# Side-chain preferences of a minibinder against a Bacillus group-specific protein

A leucine on a β-strand of the target, a group-specific protein from Bacillus, marks the centre of the binding site. The starting minibinder pairs its first strand with that strand and surrounds the leucine with side chains from the strand, a loop and a helix.

Target sequence: MTNKVKIVTHSGGVLEVKLEDGKLIDFIQWIEQESSSVFPISVNDKKTIYLTSVSVELFSVDKEEK

Starting binder sequence: NPRRRSLFDLGFRLRNGRLVRLSMFTIDLSRIKVPSEEFRAEDSDAYIRLEPVDGDLVVDYKLPSSFSKAAREVADEFAESMIEKFRELRREQ

Predicted structure:
Amino acid sequence: MTNKVKIVTHSGGVLEVKLEDGKLIDFIQWIEQESSSVFPISVNDKKTIYLTSVSVELFSVDKEEK
Amino acid sequence: NPRRRSLFDLGFRLRNGRLVRLSMFTIDLSRIKVPSEEFRAEDSDAYIRLEPVDGDLVVDYKLPSSFSKAAREVADEFAESMIEKFRELRREQ
């Protein structure tokens, strides 16, 4: 199951990705813990963006339920 | 049926280096009934309010005033997605 996630950074960028359920759970846990670590997000097969917690202004999740 | 209803999440963090609790709204549209439901962020005047009206959904929300235009656009899209999903759920019932 994939989930549509949109992430807005303070630099004004918007990242729209689809995350599988497991990765989404990791993302939510990561951002809620106010961790100093970085979180990797694959934008496509060739590119990964590394997020810091403080760079995220807002995010939304639209889960598909079957 | 209480907490197993994470269809939509919205979360945010204040900018400019001030960290307030990151708040998330977890919303289950299949359980929204009359009257309205409201979700408020802690330590912020941000909210999202959902009001079913005549079989449709009205979404009213507020982000902290310092948030970017991009954040507001994403929140608008989020609200539209909730309305569309609400209509789908109602048609299936």

All structures and effects on binding here are computed estimates, not measurements. Each mutant is compared with its parent, the best design up to that point.

## 1. F8N

The F8N mutant shows a predicted loss of affinity. On the binder's first strand, Asn8 touches target Asp62 as Phe8 does, and binder Lys85 gains a salt bridge to that aspartate. The small polar amide probably replaces the ring's broad surface poorly, and the starting design remains the parent.

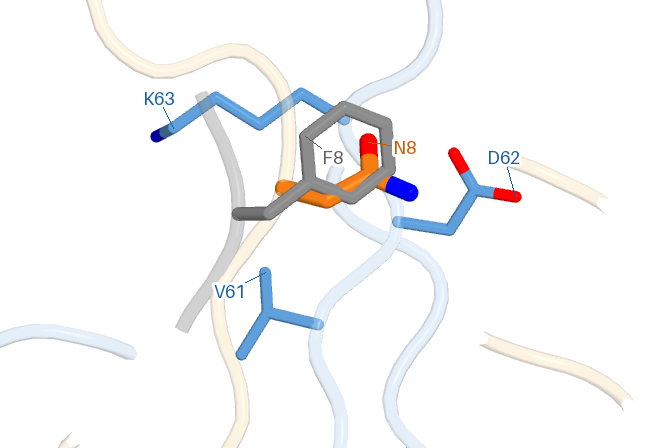
F8N beside target Val61, Asp62 and Lys63, with the old side chain gray, the new one orange and target residues blue. Dashes in these pictures mark polar contacts in a single prediction; the text counts only contacts that most of the models share.

## 2. L7F

The computed verdict on L7F is reduced binding. Binder residue 7 keeps its backbone hydrogen bond with target Lys63, but its packing shifts from target Glu65 to Lys63, while binder Ala70 meets target Gly12. These changes do not clearly explain the loss. Leucine stays.

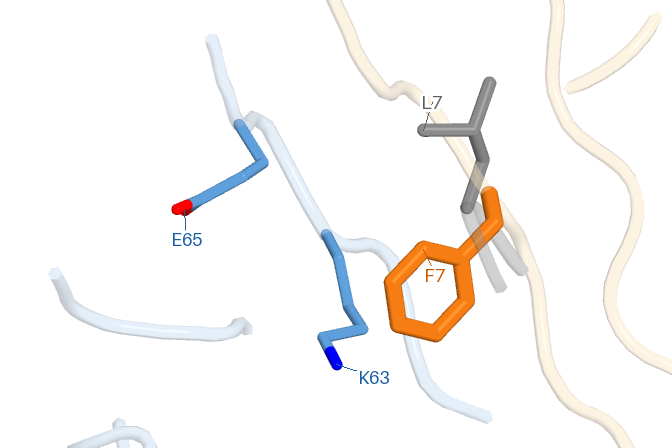
L7F with target Lys63 and Glu65.

## 3. D9Q/G11A/R15E

The predicted effect of D9Q/G11A/R15E on binding is positive. Along the binder's first strand, Gln9 preserves the contacts with target Val61, and Ala11 adds a methyl group against target Phe59. Glu15 gives up the arginine's contact with target His10 and salt bridge to Glu57, while binder Ala70 gains target Gly12. No swap can be credited alone, and all three pass into the new parent.

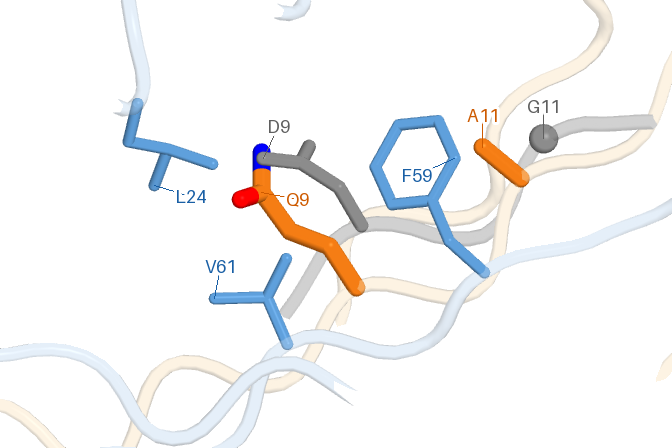
D9Q and G11A with target Leu24, Phe59 and Val61.

## 4. Q9H

Modelled affinity for Q9H barely departs from the parent's. Binder His9, like glutamine, lies against target Val61 and shares a backbone hydrogen bond with it. Elsewhere, binder Arg13 gains contact with target Ile31, and binder Ala70 leaves target Gly12. The position seems to accept either polar side chain, and Gln9 is kept.

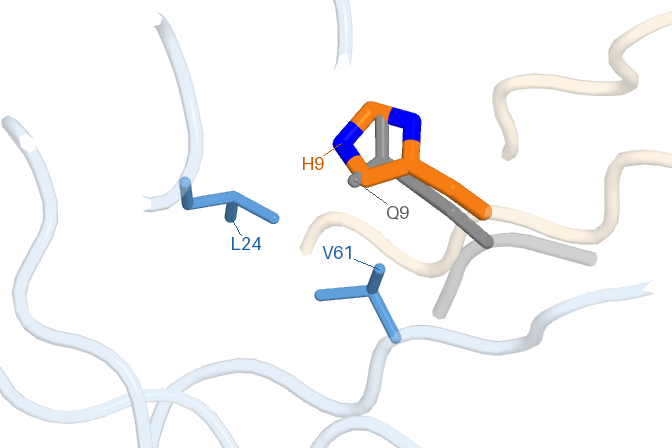
Q9H with target Leu24 and Val61.

## 5. L10W/F12W/S68H

Following L10W/F12W/S68H, the modelled complex is far less stable. Binder Leu10 and Phe12 both cover target Leu58, whereas the tryptophans only graze the target, and binder Leu63 and Ala71 also lose that leucine. In the binder's loop, His68 reaches target Ser11 and Gly12 but lacks serine's side-chain hydrogen bond to Glu57. The larger rings plausibly prise open the cluster around Leu58, and the parent stands.

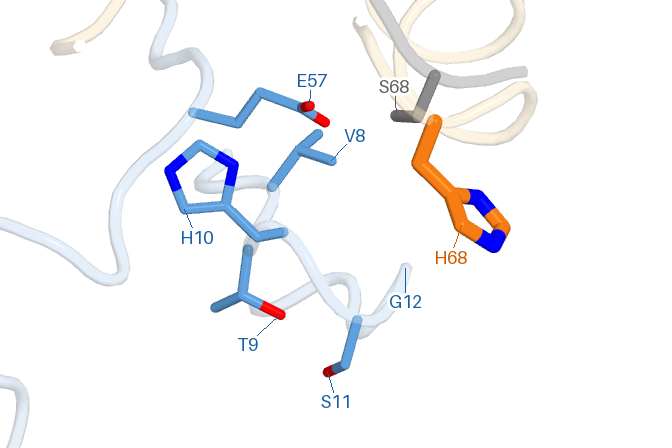
S68H with target residues including Ser11, Gly12 and Glu57.

## 6. R13V/E15L

R13V/E15L appears beneficial to predicted binding. Binder Val13 loses arginine's hydrogen bond to the backbone of target Ser53, but keeps the pairing with Glu57 and touches Ile31 as well as Val56. Binder Leu15 reaches target Val54, where glutamate has no steady partner. Nonpolar side chains probably suit this hydrophobic patch, although their separate contributions are unknown. Both are carried forward.

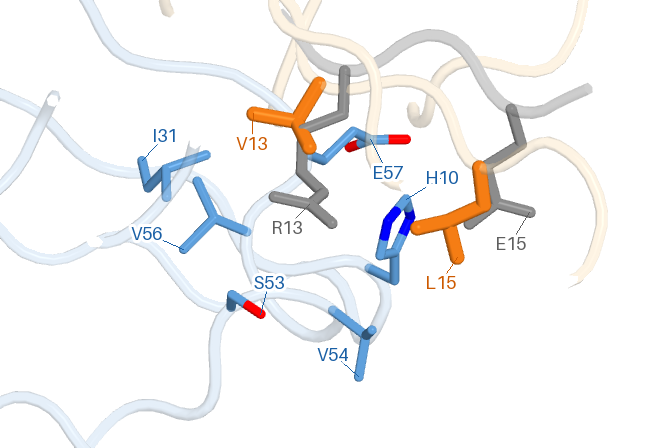
R13V/E15L with target residues including Ile31, Ser53, Val54 and Val56.

## 7. L7F/L22I/V74I

L7F/L22I/V74I brings a large loss of predicted affinity. Binder Phe7 adds a backbone hydrogen bond with target Lys63, and binder Val13 and second-strand Ile22 gain target Phe59. In the binder's helix, Ile74 meets the same target residues as valine: Lys6, Val8, Val14 and Leu58. The contacts leave the loss unexplained, though L7F is unfavorable alone and isoleucine may crowd its site. None is kept.

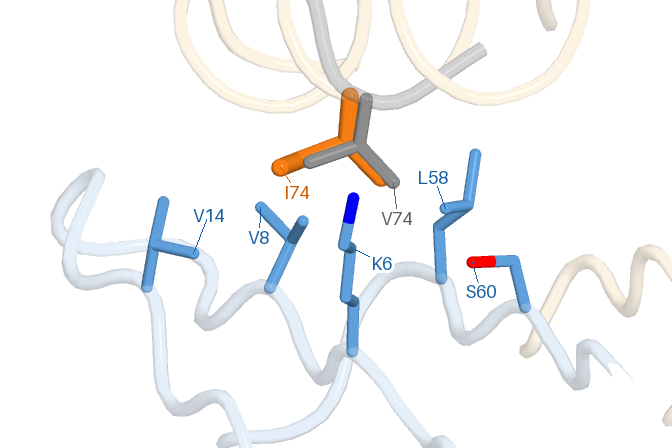
V74I with target Lys6, Val8, Val14, Leu58 and Ser60.

## 8. A11W/F12Y/F67W

For A11W/F12Y/F67W, the computed verdict is sharply reduced binding. In the parent, binder Ala11 faces target Phe59, while binder Phe12 and Phe67 rest against target Leu58. The mutant cannot be placed reliably on the target, so crowding by these larger side chains is only an inference. The parent is retained.

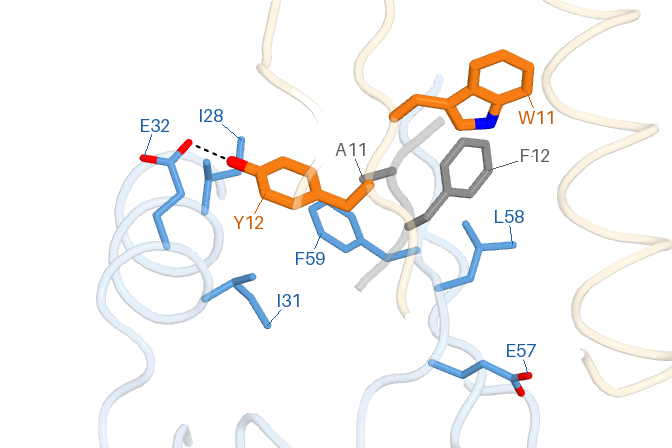
A11W and F12Y with target residues including Ile28, Leu58 and Phe59.

## 9. F8Y/L19S/A71R

The expected effect of F8Y/L19S/A71R on binding is strongly negative. The parent's Phe8 touches target Asp62, its Leu19 brushes target Glu34, and its helical Ala71 sits against target Leu58. No dependable bound arrangement emerges for the mutant, which is dropped. A long, charged arginine beside that leucine is a plausible cause, but is not tested alone.

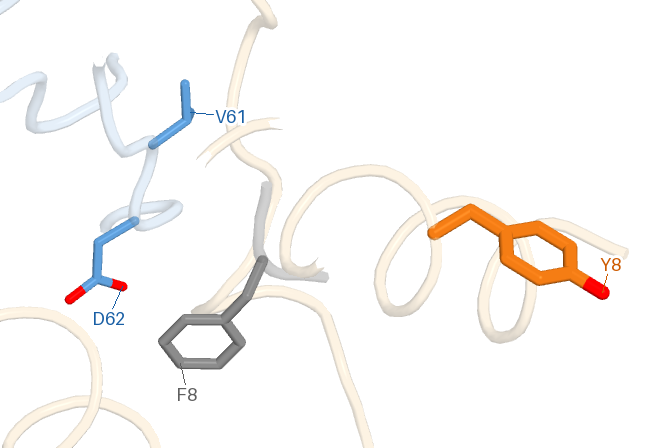
F8Y with target Val61 and Asp62, the mutant laid onto the parent's pose.

## 10. F67H/S68Y/V74Y

Modelled affinity for F67H/S68Y/V74Y falls far below the parent's. Before the swaps, binder Phe67 and Val74 flank target Leu58, and binder Ser68 hydrogen-bonds to target Glu57. The mutant's placement is uncertain, but a more polar ring at 67 and bulky tyrosines at compact sites could all disturb this region. The parent is unchanged.

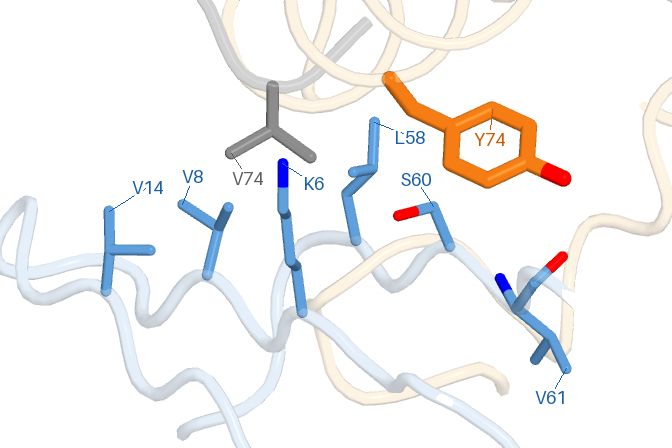
V74Y laid onto the parent's pose, with target residues including Lys6, Val8, Val14 and Leu58.

## 11. A11M

With A11M, the complex is predicted to be much less stable. Binder Met11 keeps the backbone bond and packing with target Phe59 and extends to Ile28, yet binder Leu63 loses target Leu58. The longer side chain may wedge the two proteins apart, costing more than its new contact supplies. Alanine stays.

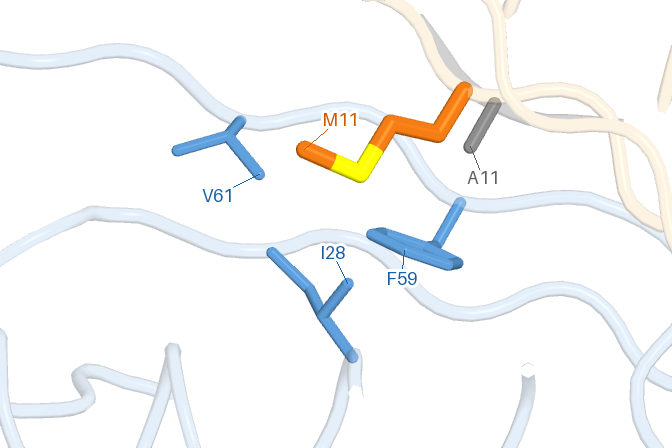
A11M with target Ile28, Phe59 and Val61.

## 12. A11G

A11G appears inconsequential for predicted binding. Binder Gly11 loses the methyl contact with target Phe59 but preserves the backbone hydrogen bond. Taken with the methionine result, this suggests that smallness matters more here than packing. The parent keeps Ala11.

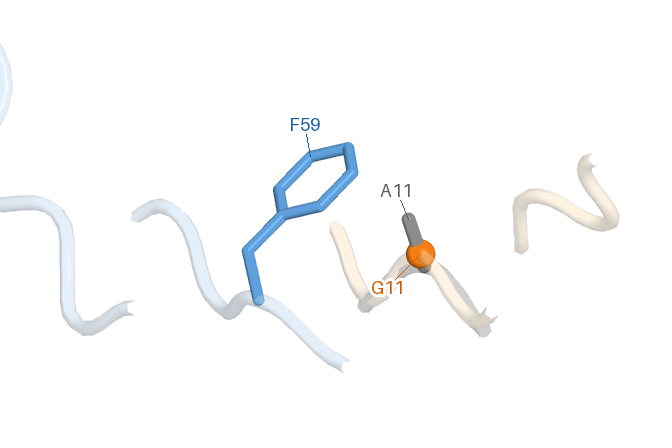
A11G with target Phe59.

## 13. K85R

K85R yields a gain in predicted affinity. Lys85 in the binder's helix has no steady target contact in the parent, whereas Arg85 forms a salt bridge with target Asp62. Arginine's reach and broad guanidinium group likely suit this carboxylate. Binder Arg4 also gains a hydrogen bond to target Asn3 and contact with Lys63, which may contribute. This mutant becomes the parent.

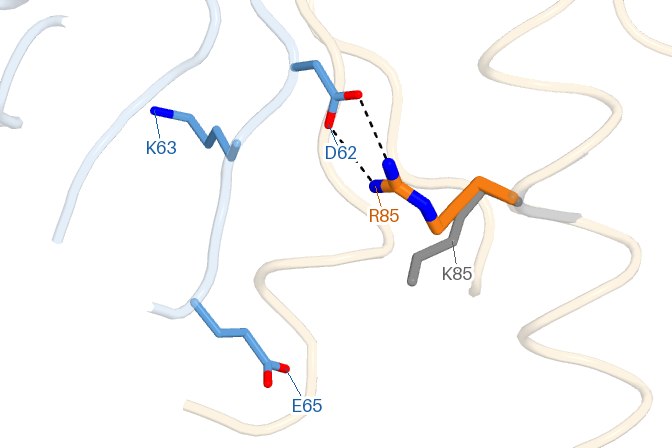
K85R with target Asp62, Lys63 and Glu65.

## 14. Q9Y

The computed verdict on Q9Y is greatly reduced binding. Binder Tyr9 retains the contacts with target Val61 and adds Phe59, but binder Arg4 loses its hold on target Met1, Asn3 and Asp21. Since histidine is tolerated here, the cause may be tyrosine's greater size, perhaps shifting the nearby binder loop. Gln9 remains.

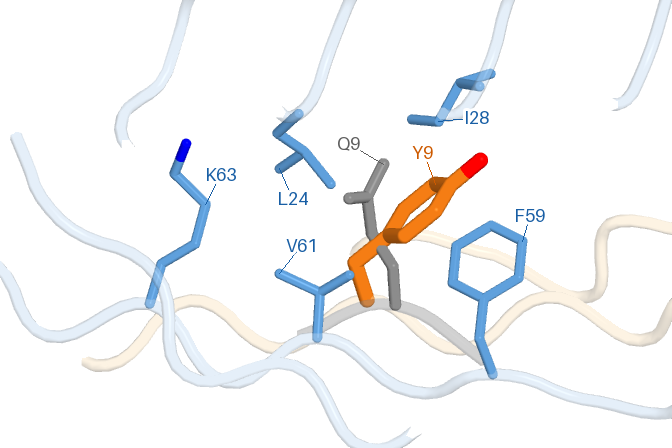
Q9Y with target Leu24, Ile28, Phe59, Val61 and Lys63.

## 15. A11G

In the Arg85 parent, the predicted effect of A11G on binding is neutral. Binder Gly11 again keeps only the backbone bond to target Phe59, while binder Leu22 now touches that ring, possibly compensating for the missing methyl group. Ala11 is retained.

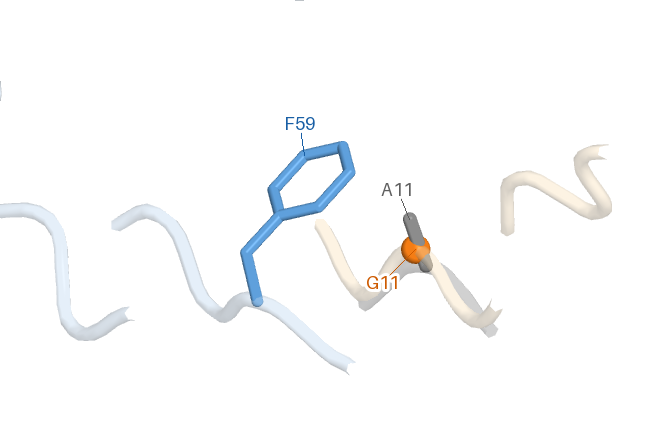
A11G beside target Phe59.

## 16. L7Y/F12H

Expected affinity for L7Y/F12H declines steeply from the parent's. Binder Tyr7 trades leucine's packing against target Lys63 for glancing contacts, and binder His12 leaves target Leu58 and merely skims Glu57. Binder Arg4 also loses target Met1, Asn3 and Asp21. Histidine is probably too polar to cover the leucine well, though either swap may be responsible. Neither is kept.

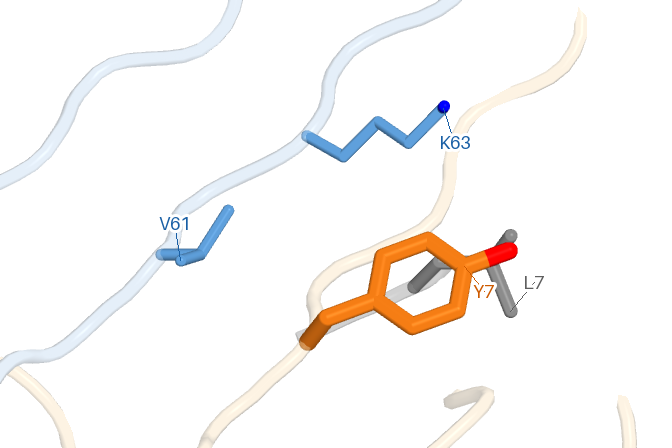
L7Y with target Val61 and Lys63, the parent laid onto the mutant's pose.

## 17. F67V/V74W/F78I

Following F67V/V74W/F78I, the modelled complex is far less stable. The parent's Phe67 and Val74 contact target Leu58, and its Phe78 lies against target Ser60. Shrinking both rings while enlarging the valine probably spoils the fit, but the mutant's structure is too uncertain to show how. The parent stands.

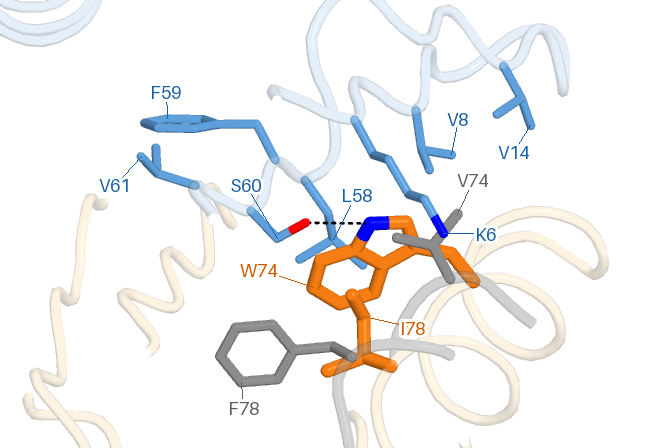
V74W and F78I with target residues including Val8, Val14, Leu58 and Ser60.

## The best design and what the target favors

The best design is mutant 13, which carries D9Q/G11A/R13V/R15L/K85R relative to the start. It is predicted to bind far better than the start, and its interface is modelled with confidence.

Final binder sequence: NPRRRSLFQLAFVLLNGRLVRLSMFTIDLSRIKVPSEEFRAEDSDAYIRLEPVDGDLVVDYKLPSSFSKAAREVADEFAESMIERFRELRREQ

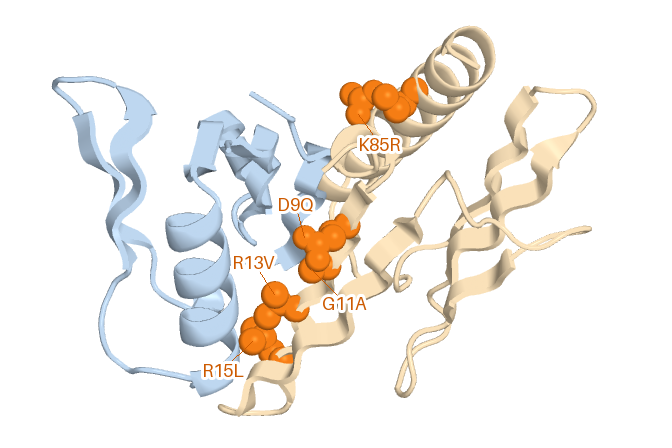
The final complex, with the target pale blue, the binder pale orange and side chains that differ from the start as orange spheres.

The predictions favor a binder strand whose residues 9, 11 and 13 pair through the backbone with target Val61, Phe59 and Glu57. Position 9 accepts glutamine or histidine, and position 11 should be small, either alanine or glycine. Valine at 13 and leucine at 15 are favored as a pair, although Leu15 has no steady contact in the final model.

Around target Leu58, the favored design keeps a hydrophobic shell of binder Leu10, Phe12, Leu63, Phe67, Ala71 and Val74, with binder Phe78 against target Ser60. Polar contacts border this shell: binder Ser68 with target Glu57, binder Glu77 with target Lys6, and binder Arg85 with target Asp62.

Single swaps argue against phenylalanine in place of binder Leu7, asparagine in place of Phe8, tyrosine at 9 and methionine at 11. Every mutant that alters the hydrophobic shell is predicted to bind far worse, though each carries several swaps. The predictions therefore favor preserving the shell's shape and avoiding added bulk or charge within it.